# Shaping a nanobody against a bacterial sensor kinase

Our target was a putative two-component sensor histidine kinase from Rhodocyclales, or possibly one domain of it.

Target sequence: MRILVIDDDVDGADALAALLTQSGHDVEVAYEGSQALGLSFAAEAAIVDLTMPAMDGFEVARRLRQAYGASLRLIAFSGHDDDVTKRRVKVDFDGYLRKPASLADIYKALQR

Starting nanobody: EVQLVESGGGLVQAGGSLRLSCVASGILVEDHKLAWYRQPPGNERDWVATIVDDVTSYADSVKGRFTVSRDNAKNTLYLQMNSLEPEDTATYYCWDFNSEIWGQGTLVTVSS

Backbone model:
Amino acid sequence: MRILVIDDDVDGADALAALLTQSGHDVEVAYEGSQALGLSFAAEAAIVDLTMPAMDGFEVARRLRQAYGASLRLIAFSGHDDDVTKRRVKVDFDGYLRKPASLADIYKALQR
Amino acid sequence: EVQLVESGGGLVQAGGSLRLSCVASGILVEDHKLAWYRQPPGNERDWVATIVDDVTSYADSVKGRFTVSRDNAKNTLYLQMNSLEPEDTATYYCWDFNSEIWGQGTLVTVSS
Repeated sequence: MRILVIDDDVDGADALAALLTQSGHDVEVAYEGSQALGLSFAAEAAIVDLTMPAMDGFEVARRLRQAYGASLRLIAFSGHDDDVTKRRVKVDFDGYLRKPASLADIYKALQR
Repeated sequence: EVQLVESGGGLVQAGGSLRLSCVASGILVEDHKLAWYRQPPGNERDWVATIVDDVTSYADSVKGRFTVSRDNAKNTLYLQMNSLEPEDTATYYCWDFNSEIWGQGTLVTVSS
């Protein structure tokens, strides 16, 4: 699967990308929202950190939905899961991963 | 079997309004994550708006002009389109994220 990882935590993003690459996926990493939106990578799924300095993860998700359409699976990745965040995630994303995530959780979130 | 049937499209002058309907069968609109997309002539399908539970999200180009809503008793999703512009000319589709089914579309033409 072609997977886009978007997270301003460079070490965390690179670790997740390495894990997914070892699992046989084709992975691109972006450390900020504008970088992600400028890539020519034909992503089938995107894992998006909800908190980034320049553009929040909800804005990134909406822009990716506009760019990729219904075929892209958008997964929110966050250390927090309050009720307001969960309701907003439900409308803009297709899935949710709590930090830290197990491999089993990541695979389940990537499945349709 | 799931079916989504759009209607309400037509020819309208710039500045005008239209309301689109998407009648669902085989699902309950109140239980599903639903969206409107549009396909301008010669272009890809663009995301317009999403609704799930009481939460909505809109593409930047339509925010403040378009409203997505539903009538659970009629099992129908609506798109109220106000202040229409020629750039809104497209075939409008409803989409069910849960079943991954498209409607057949309804054409909206906005004349200058």

The site comprised two helical stretches of the target, one carrying Arg62, Arg65 and Gln66, the other Lys90, Val91 and Asp92, along with loop residues such as Ala70 and Phe93. Numbering runs sequentially along each chain, without an antibody scheme, and residues are the nanobody's unless I assign them to the target. All structures and outcomes were computed, and none was tested experimentally. Each variant was built on the best design so far, which I'll call the parent.

## 1. Positions 55, 57 and 59

The variant combining p.Val55Ile, p.Ser57Ala and p.Ala59Leu was far inferior to the starting design by the score. In the parent's CDR2, Val55 lay against target Arg87 and Val91, Ala59 met target Gln66, and Ser57 hydrogen-bonded to target Asp92. Alanine lacks serine's hydroxyl, which may have mattered, but the variant could not be placed reliably.

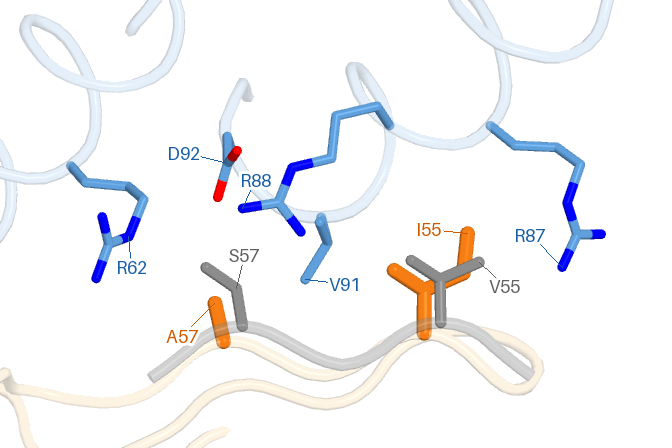
Here are p.Val55Ile and p.Ser57Ala near target Arg87, Val91 and Asp92, with old side chains gray, new ones orange and target residues blue. The close-ups each come from a single predicted structure, whose polar contacts are dashed; a bond that most other predictions lack is treated as absent in the text.

## 2. Positions 54, 95 and 97

With p.Asp54Leu, p.Trp95Phe and p.Phe97Ala, the design was superior by the score and became the parent. The contacts don't explain why. Position 54 had no stable partner either way, position 95 loosened against target Ala70, and position 97 gave up glancing contacts with target Arg65 and Asp94.

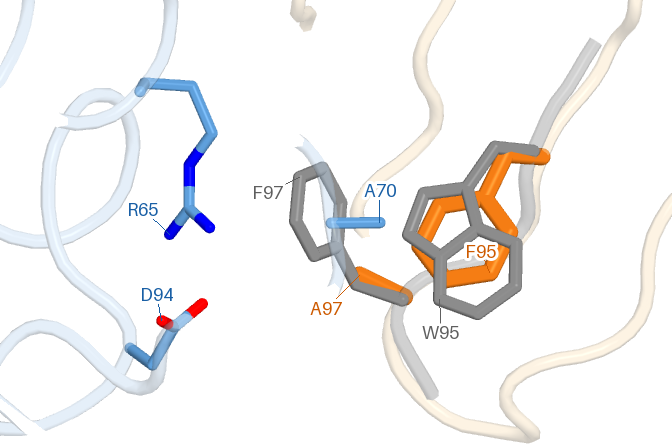
The substitutions p.Phe97Ala and p.Trp95Phe appear with target Arg65, Ala70 and Asp94.

## 3. Positions 52, 55 and 57

Next came p.Val52Tyr, p.Val55Ala and p.Ser57Asp, a far inferior combination by the score. Both valines had rested on target Val91, and no convincing complex emerged without them. Tyrosine may have crowded that patch while alanine left a gap, and aspartate could have been repelled by target Asp92.

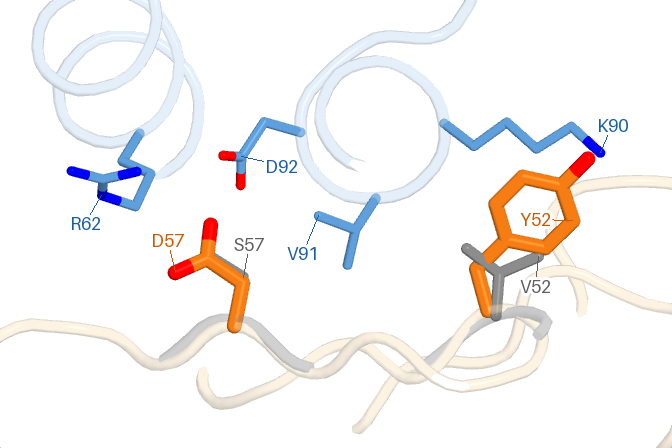
Overlaid on the parent's pose, p.Val52Tyr and p.Ser57Asp appear beside target Lys90, Val91 and Asp92.

## 4. Positions 52, 58 and 95

By the score, p.Val52Ile, p.Tyr58Asp and p.Phe95Ser made a far inferior variant. Its placement was uncertain. Val52 had fitted against target Lys90 and Val91, whereas Tyr58 only grazed target Arg62 and Phe95 target Ala70. Perhaps isoleucine was too bulky, or the two rings supported the nanobody's own structure.

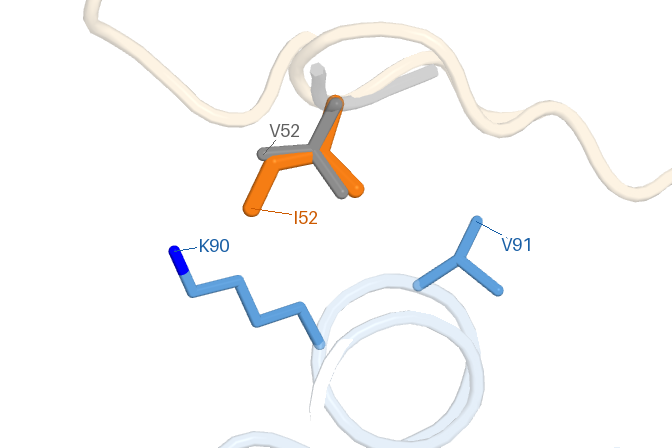
Target Lys90 and Val91 accompany p.Val52Ile, superimposed on the parent's pose.

## 5. Positions 52, 56 and 57

Introducing p.Val52Trp, p.Thr56Phe and p.Ser57Trp left the design far inferior by the score. All three original residues had touched target Val91, Thr56 only lightly. No dependable pose was found, plausibly because three large rings could not fit where compact side chains had been.

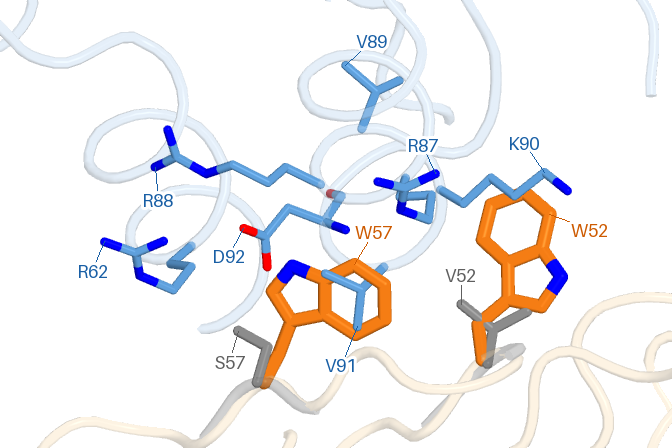
On the parent's pose, p.Ser57Trp and p.Val52Trp are drawn with target Arg62 and Arg87 through Asp92.

## 6. Positions 33, 56 and 57

The set p.Lys33Thr, p.Thr56Ala and p.Ser57Arg proved inferior by the score. Lys33 in CDR1 had donated hydrogen bonds to the backbone of target Lys90 and Phe93 and formed a salt bridge with target Asp94. The nanobody now sat differently: Thr33 met target Tyr68, Ala56 had no steady partner, and Arg57 bonded to the backbone of target Ala42 and Ala43. Lys33 and Ser57 may therefore have helped fix the original orientation.

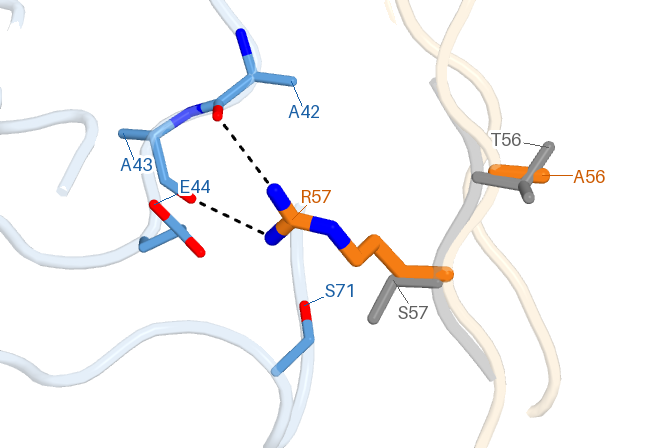
With the parent laid onto the new pose, p.Ser57Arg and p.Thr56Ala appear with target Ala42, Ala43 and Ser71.

## 7. Positions 52, 98 and 100

Together, p.Val52Ala, p.Asn98Asp and p.Glu100Arg were superior by the score, and all were carried forward. Ala52 still reached target Lys90 and Val91, although Ser57 lost its packing against the latter. Position 98 remained unengaged.

Where Glu100 had made no lasting contact, Arg100 hydrogen-bonded to the backbone of target Ala70 and lay against target Arg112. Arginines can stack despite their shared charge, so this CDR3 contact may have helped, though its effect was not isolated.

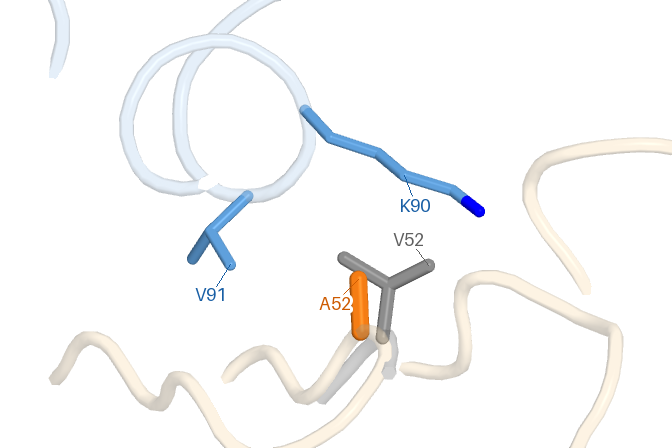
This view shows p.Val52Ala beside target Lys90 and Val91.

## 8. Positions 55, 59 and 95

A variant bearing p.Val55Ile, p.Ala59Leu and p.Phe95Leu was far inferior by the score. Ile55 and Leu59 kept their predecessors' partners, but Leu95 only brushed target Ala70, where Phe95 had by now settled. Backbone hydrogen bonds linking Asp60 to target Gln66 and Arg100 to target Ala70 also vanished. The larger side chains at 55 and 59, shared with variant 1, may have nudged the surfaces apart.

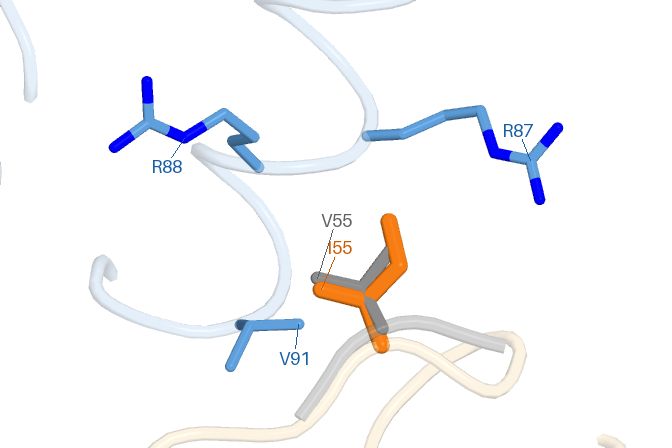
Target Arg87, Arg88 and Val91 are shown around p.Val55Ile.

## 9. Positions 33, 55 and 57

For p.Lys33Arg, p.Val55Leu and p.Ser57Ala, the result was far inferior by the score. No trustworthy pose remained. Lys33 had bonded to the backbone of target Lys90, Val91 and Phe93, an arrangement that may suit a compact ammonium group better than arginine's broad, flat tip. Reshaping position 55 and removing the hydroxyl facing target Asp92 could also have contributed.

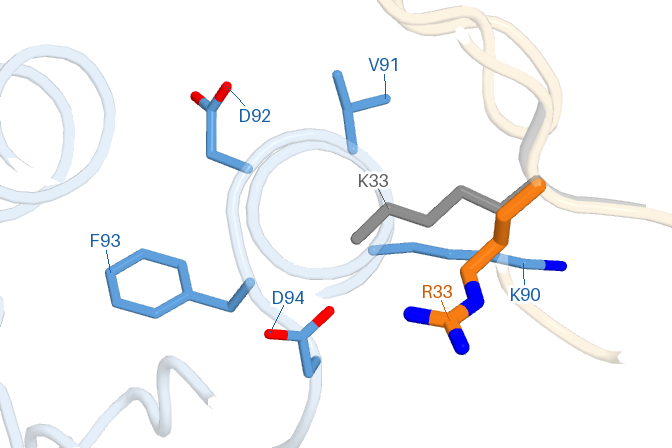
Set onto the parent's pose, p.Lys33Arg appears with target Lys90 through Asp94.

## 10. Positions 57 and 58

Pairing p.Ser57Thr with p.Tyr58Gly gave an inferior design by the score. Threonine retained a hydroxyl, yet leaned on target Val91 instead of bonding to target Asp92. Gly58 replaced tyrosine's faint contacts with a backbone hydrogen bond to target Arg62, which apparently did not compensate.

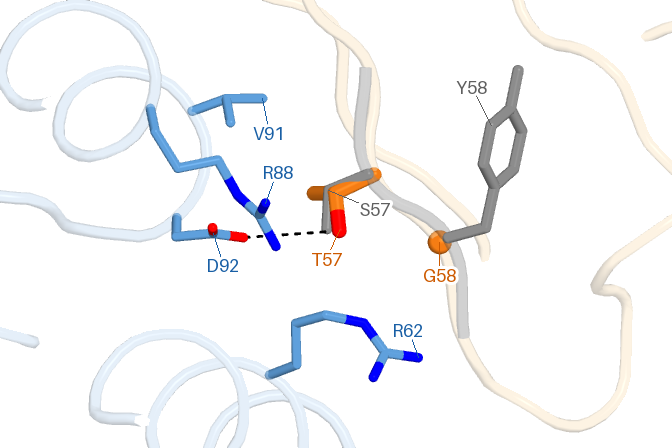
We see p.Ser57Thr and p.Tyr58Gly with target Arg62, Val91 and Asp92.

## 11. Positions 54 and 95

The substitutions p.Leu54Asp and p.Phe95Trp yielded a new parent, superior by the score. Position 54 still had no steady partner, and tryptophan covered target Ala70 as phenylalanine had. Elsewhere, Thr56 gained a backbone hydrogen bond to target Arg88, while Ala52 released target Val91 and Arg100 lost its bond to target Ala70.

Notice that both substitutions undid changes from variant 2. That earlier gain may have come from Ala97, or these preferences may have depended on the surrounding sequence.

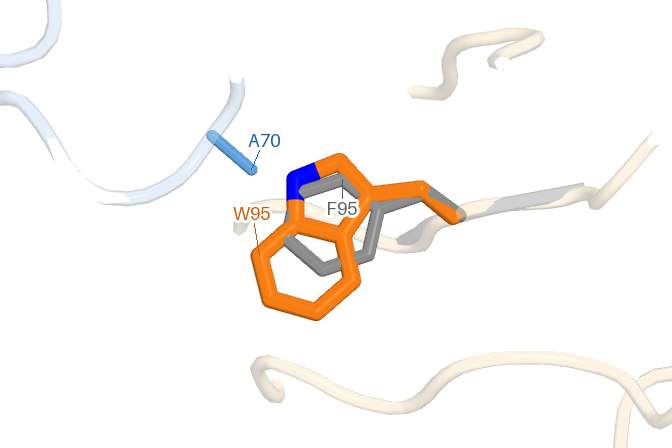
The substitution p.Phe95Trp is shown with target Ala70.

## 12. Positions 50, 56 and 57

With p.Thr50Val, p.Thr56Ile and p.Ser57Ile, the variant was far inferior by the score. Thr50 had sat against target Val91, Thr56 had bonded through its backbone to target Arg88, and Ser57 had linked target Arg88 and Asp92. Trading three hydroxyls for hydrocarbon probably suited those charged neighbors poorly, though there was no reliable complex to inspect.

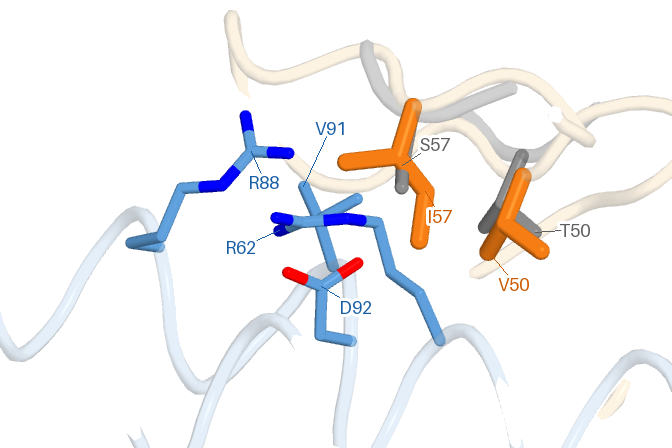
An overlay on the parent's pose shows p.Ser57Ile and p.Thr50Val near target Arg88, Val91 and Asp92.

## 13. Positions 33, 53 and 57

Combining p.Lys33Tyr, p.Asp53Tyr and p.Ser57Asp was far inferior by the score. The uncharged tyrosines could not preserve the salt bridges from Lys33 to target Asp94 and from Asp53 to target Lys90, and Asp57 would have faced a like charge in target Asp92. Any of these might explain why the pose became uncertain.

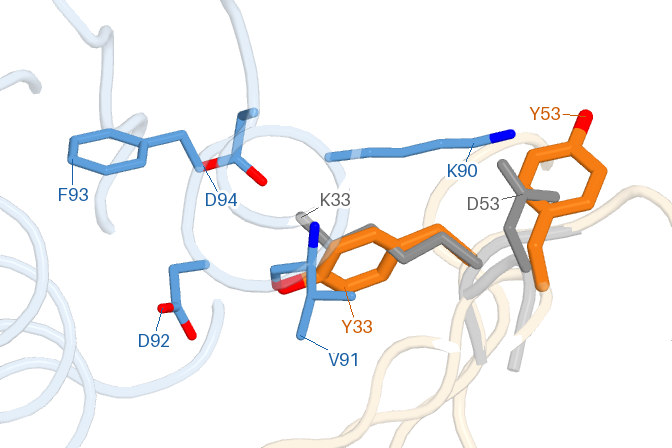
Target Lys90 through Asp94 are drawn with p.Lys33Tyr and p.Asp53Tyr, placed on the parent's pose.

## 14. Positions 57, 58 and 98

By the score, p.Ser57Thr, p.Tyr58Trp and p.Asp98Asn were together far inferior. This time Thr57 kept the bond to target Asp92, and target Arg62 engaged Thr57, the Trp58 backbone and Asp60. However, positions 56 and 57 lost their bonds to target Arg88, Lys33 its bond to target Val91, and position 98 its backbone bond to target Arg112. Those losses seem to have outweighed the additions.

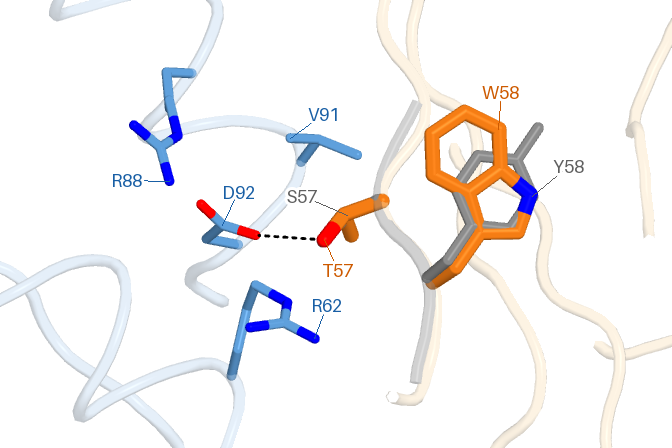
Here p.Ser57Thr and p.Tyr58Trp appear among target Arg62, Arg88, Val91 and Asp92.

## 15. Positions 52, 55 and 56

The design carrying p.Ala52Val, p.Val55Thr and p.Thr56Ile came out inferior by the score. Val52 and Ser57 regained contact with target Val91, but positions 55 and 56 let go of target Arg88. Lys33 also lost its bond to target Val91, and Asp53 its packing against target Lys90. Closer contact with the target's valine may have come at the expense of the interactions around it.

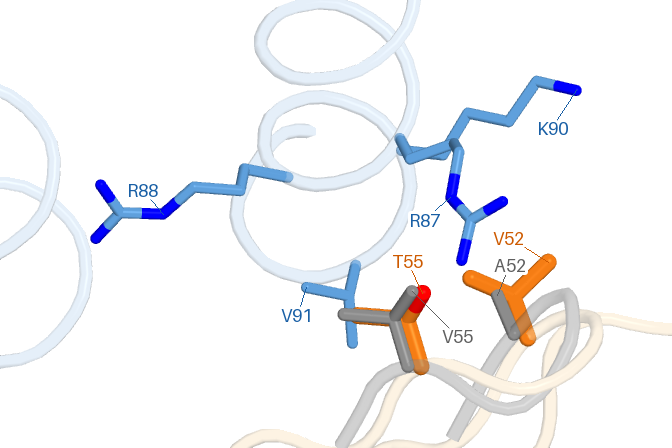
The substitutions p.Val55Thr and p.Ala52Val are pictured with target Arg88, Lys90 and Val91.

## 16. Positions 52, 57 and 97

Making p.Ala52Trp, p.Ser57His and p.Ala97Trp produced a far inferior variant by the score. It had no credible placement. Ala52 had nestled against target Lys90 and Ser57 had bonded to target Arg88 and Asp92, so rings may have overfilled both spots. Ala97 had no stable target contact to lose.

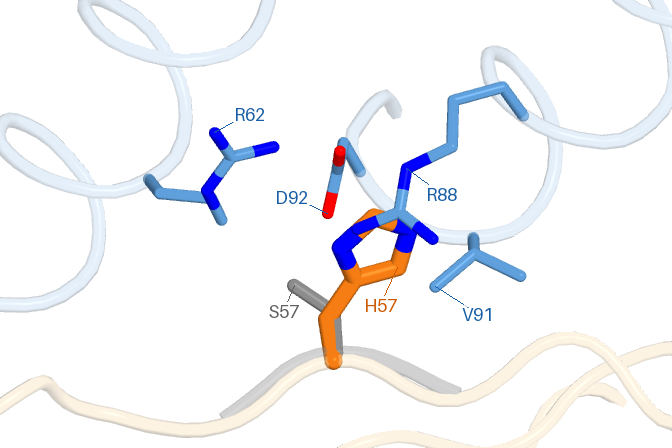
Superimposed on the parent's pose, p.Ser57His appears near target Arg88, Val91 and Asp92.

## What this target asked of a binder

The best design overall was variant 11: EVQLVESGGGLVQAGGSLRLSCVASGILVEDHKLAWYRQPPGNERDWVATIADDVTSYADSVKGRFTVSRDNAKNTLYLQMNSLEPEDTATYYCWDADSRIWGQGTLVTVSS

It retained p.Val52Ala, p.Phe97Ala, p.Asn98Asp and p.Glu100Arg, was far superior to the start by the score, and had a confidently predicted interface.

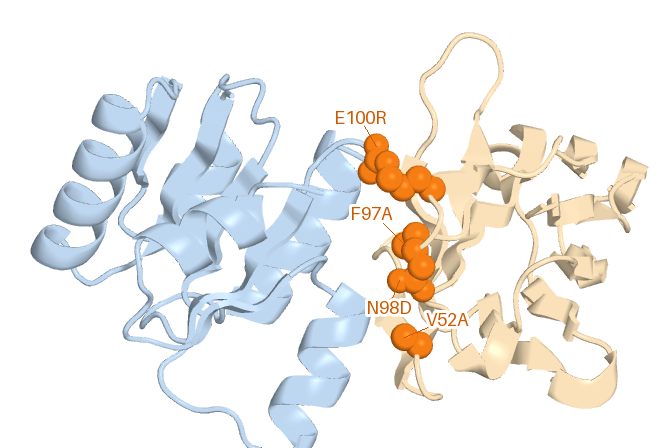
The final complex shows the target in pale blue, the nanobody in pale orange, and side chains differing from the start as orange spheres.

Because substitutions always came in groups, the lessons for single positions are inferences. The predictions favored lysine at 33, reaching the target's backbone and its Asp94, serine at 57 between target Arg88 and Asp92, and aspartate at 53 opposite target Lys90. Around target Lys90 and Val91, they favored compact residues: Thr50, Ala52 and Val55.

Aromatic side chains belonged elsewhere, with framework Trp47 against target Arg62, Arg65 and Gln66, and Tyr37, Trp95 and Trp102 around target Ala70. In CDR3, Asp98 and Arg100 extended the modelled interface to target Arg112.

The predictions argued against adding bulk at 52, 55 or 59, putting a nonaromatic residue at 95, or replacing Lys33 or Tyr58. Most consistently, they favored keeping Ser57, since every variant that changed it, even to threonine, was inferior by the score.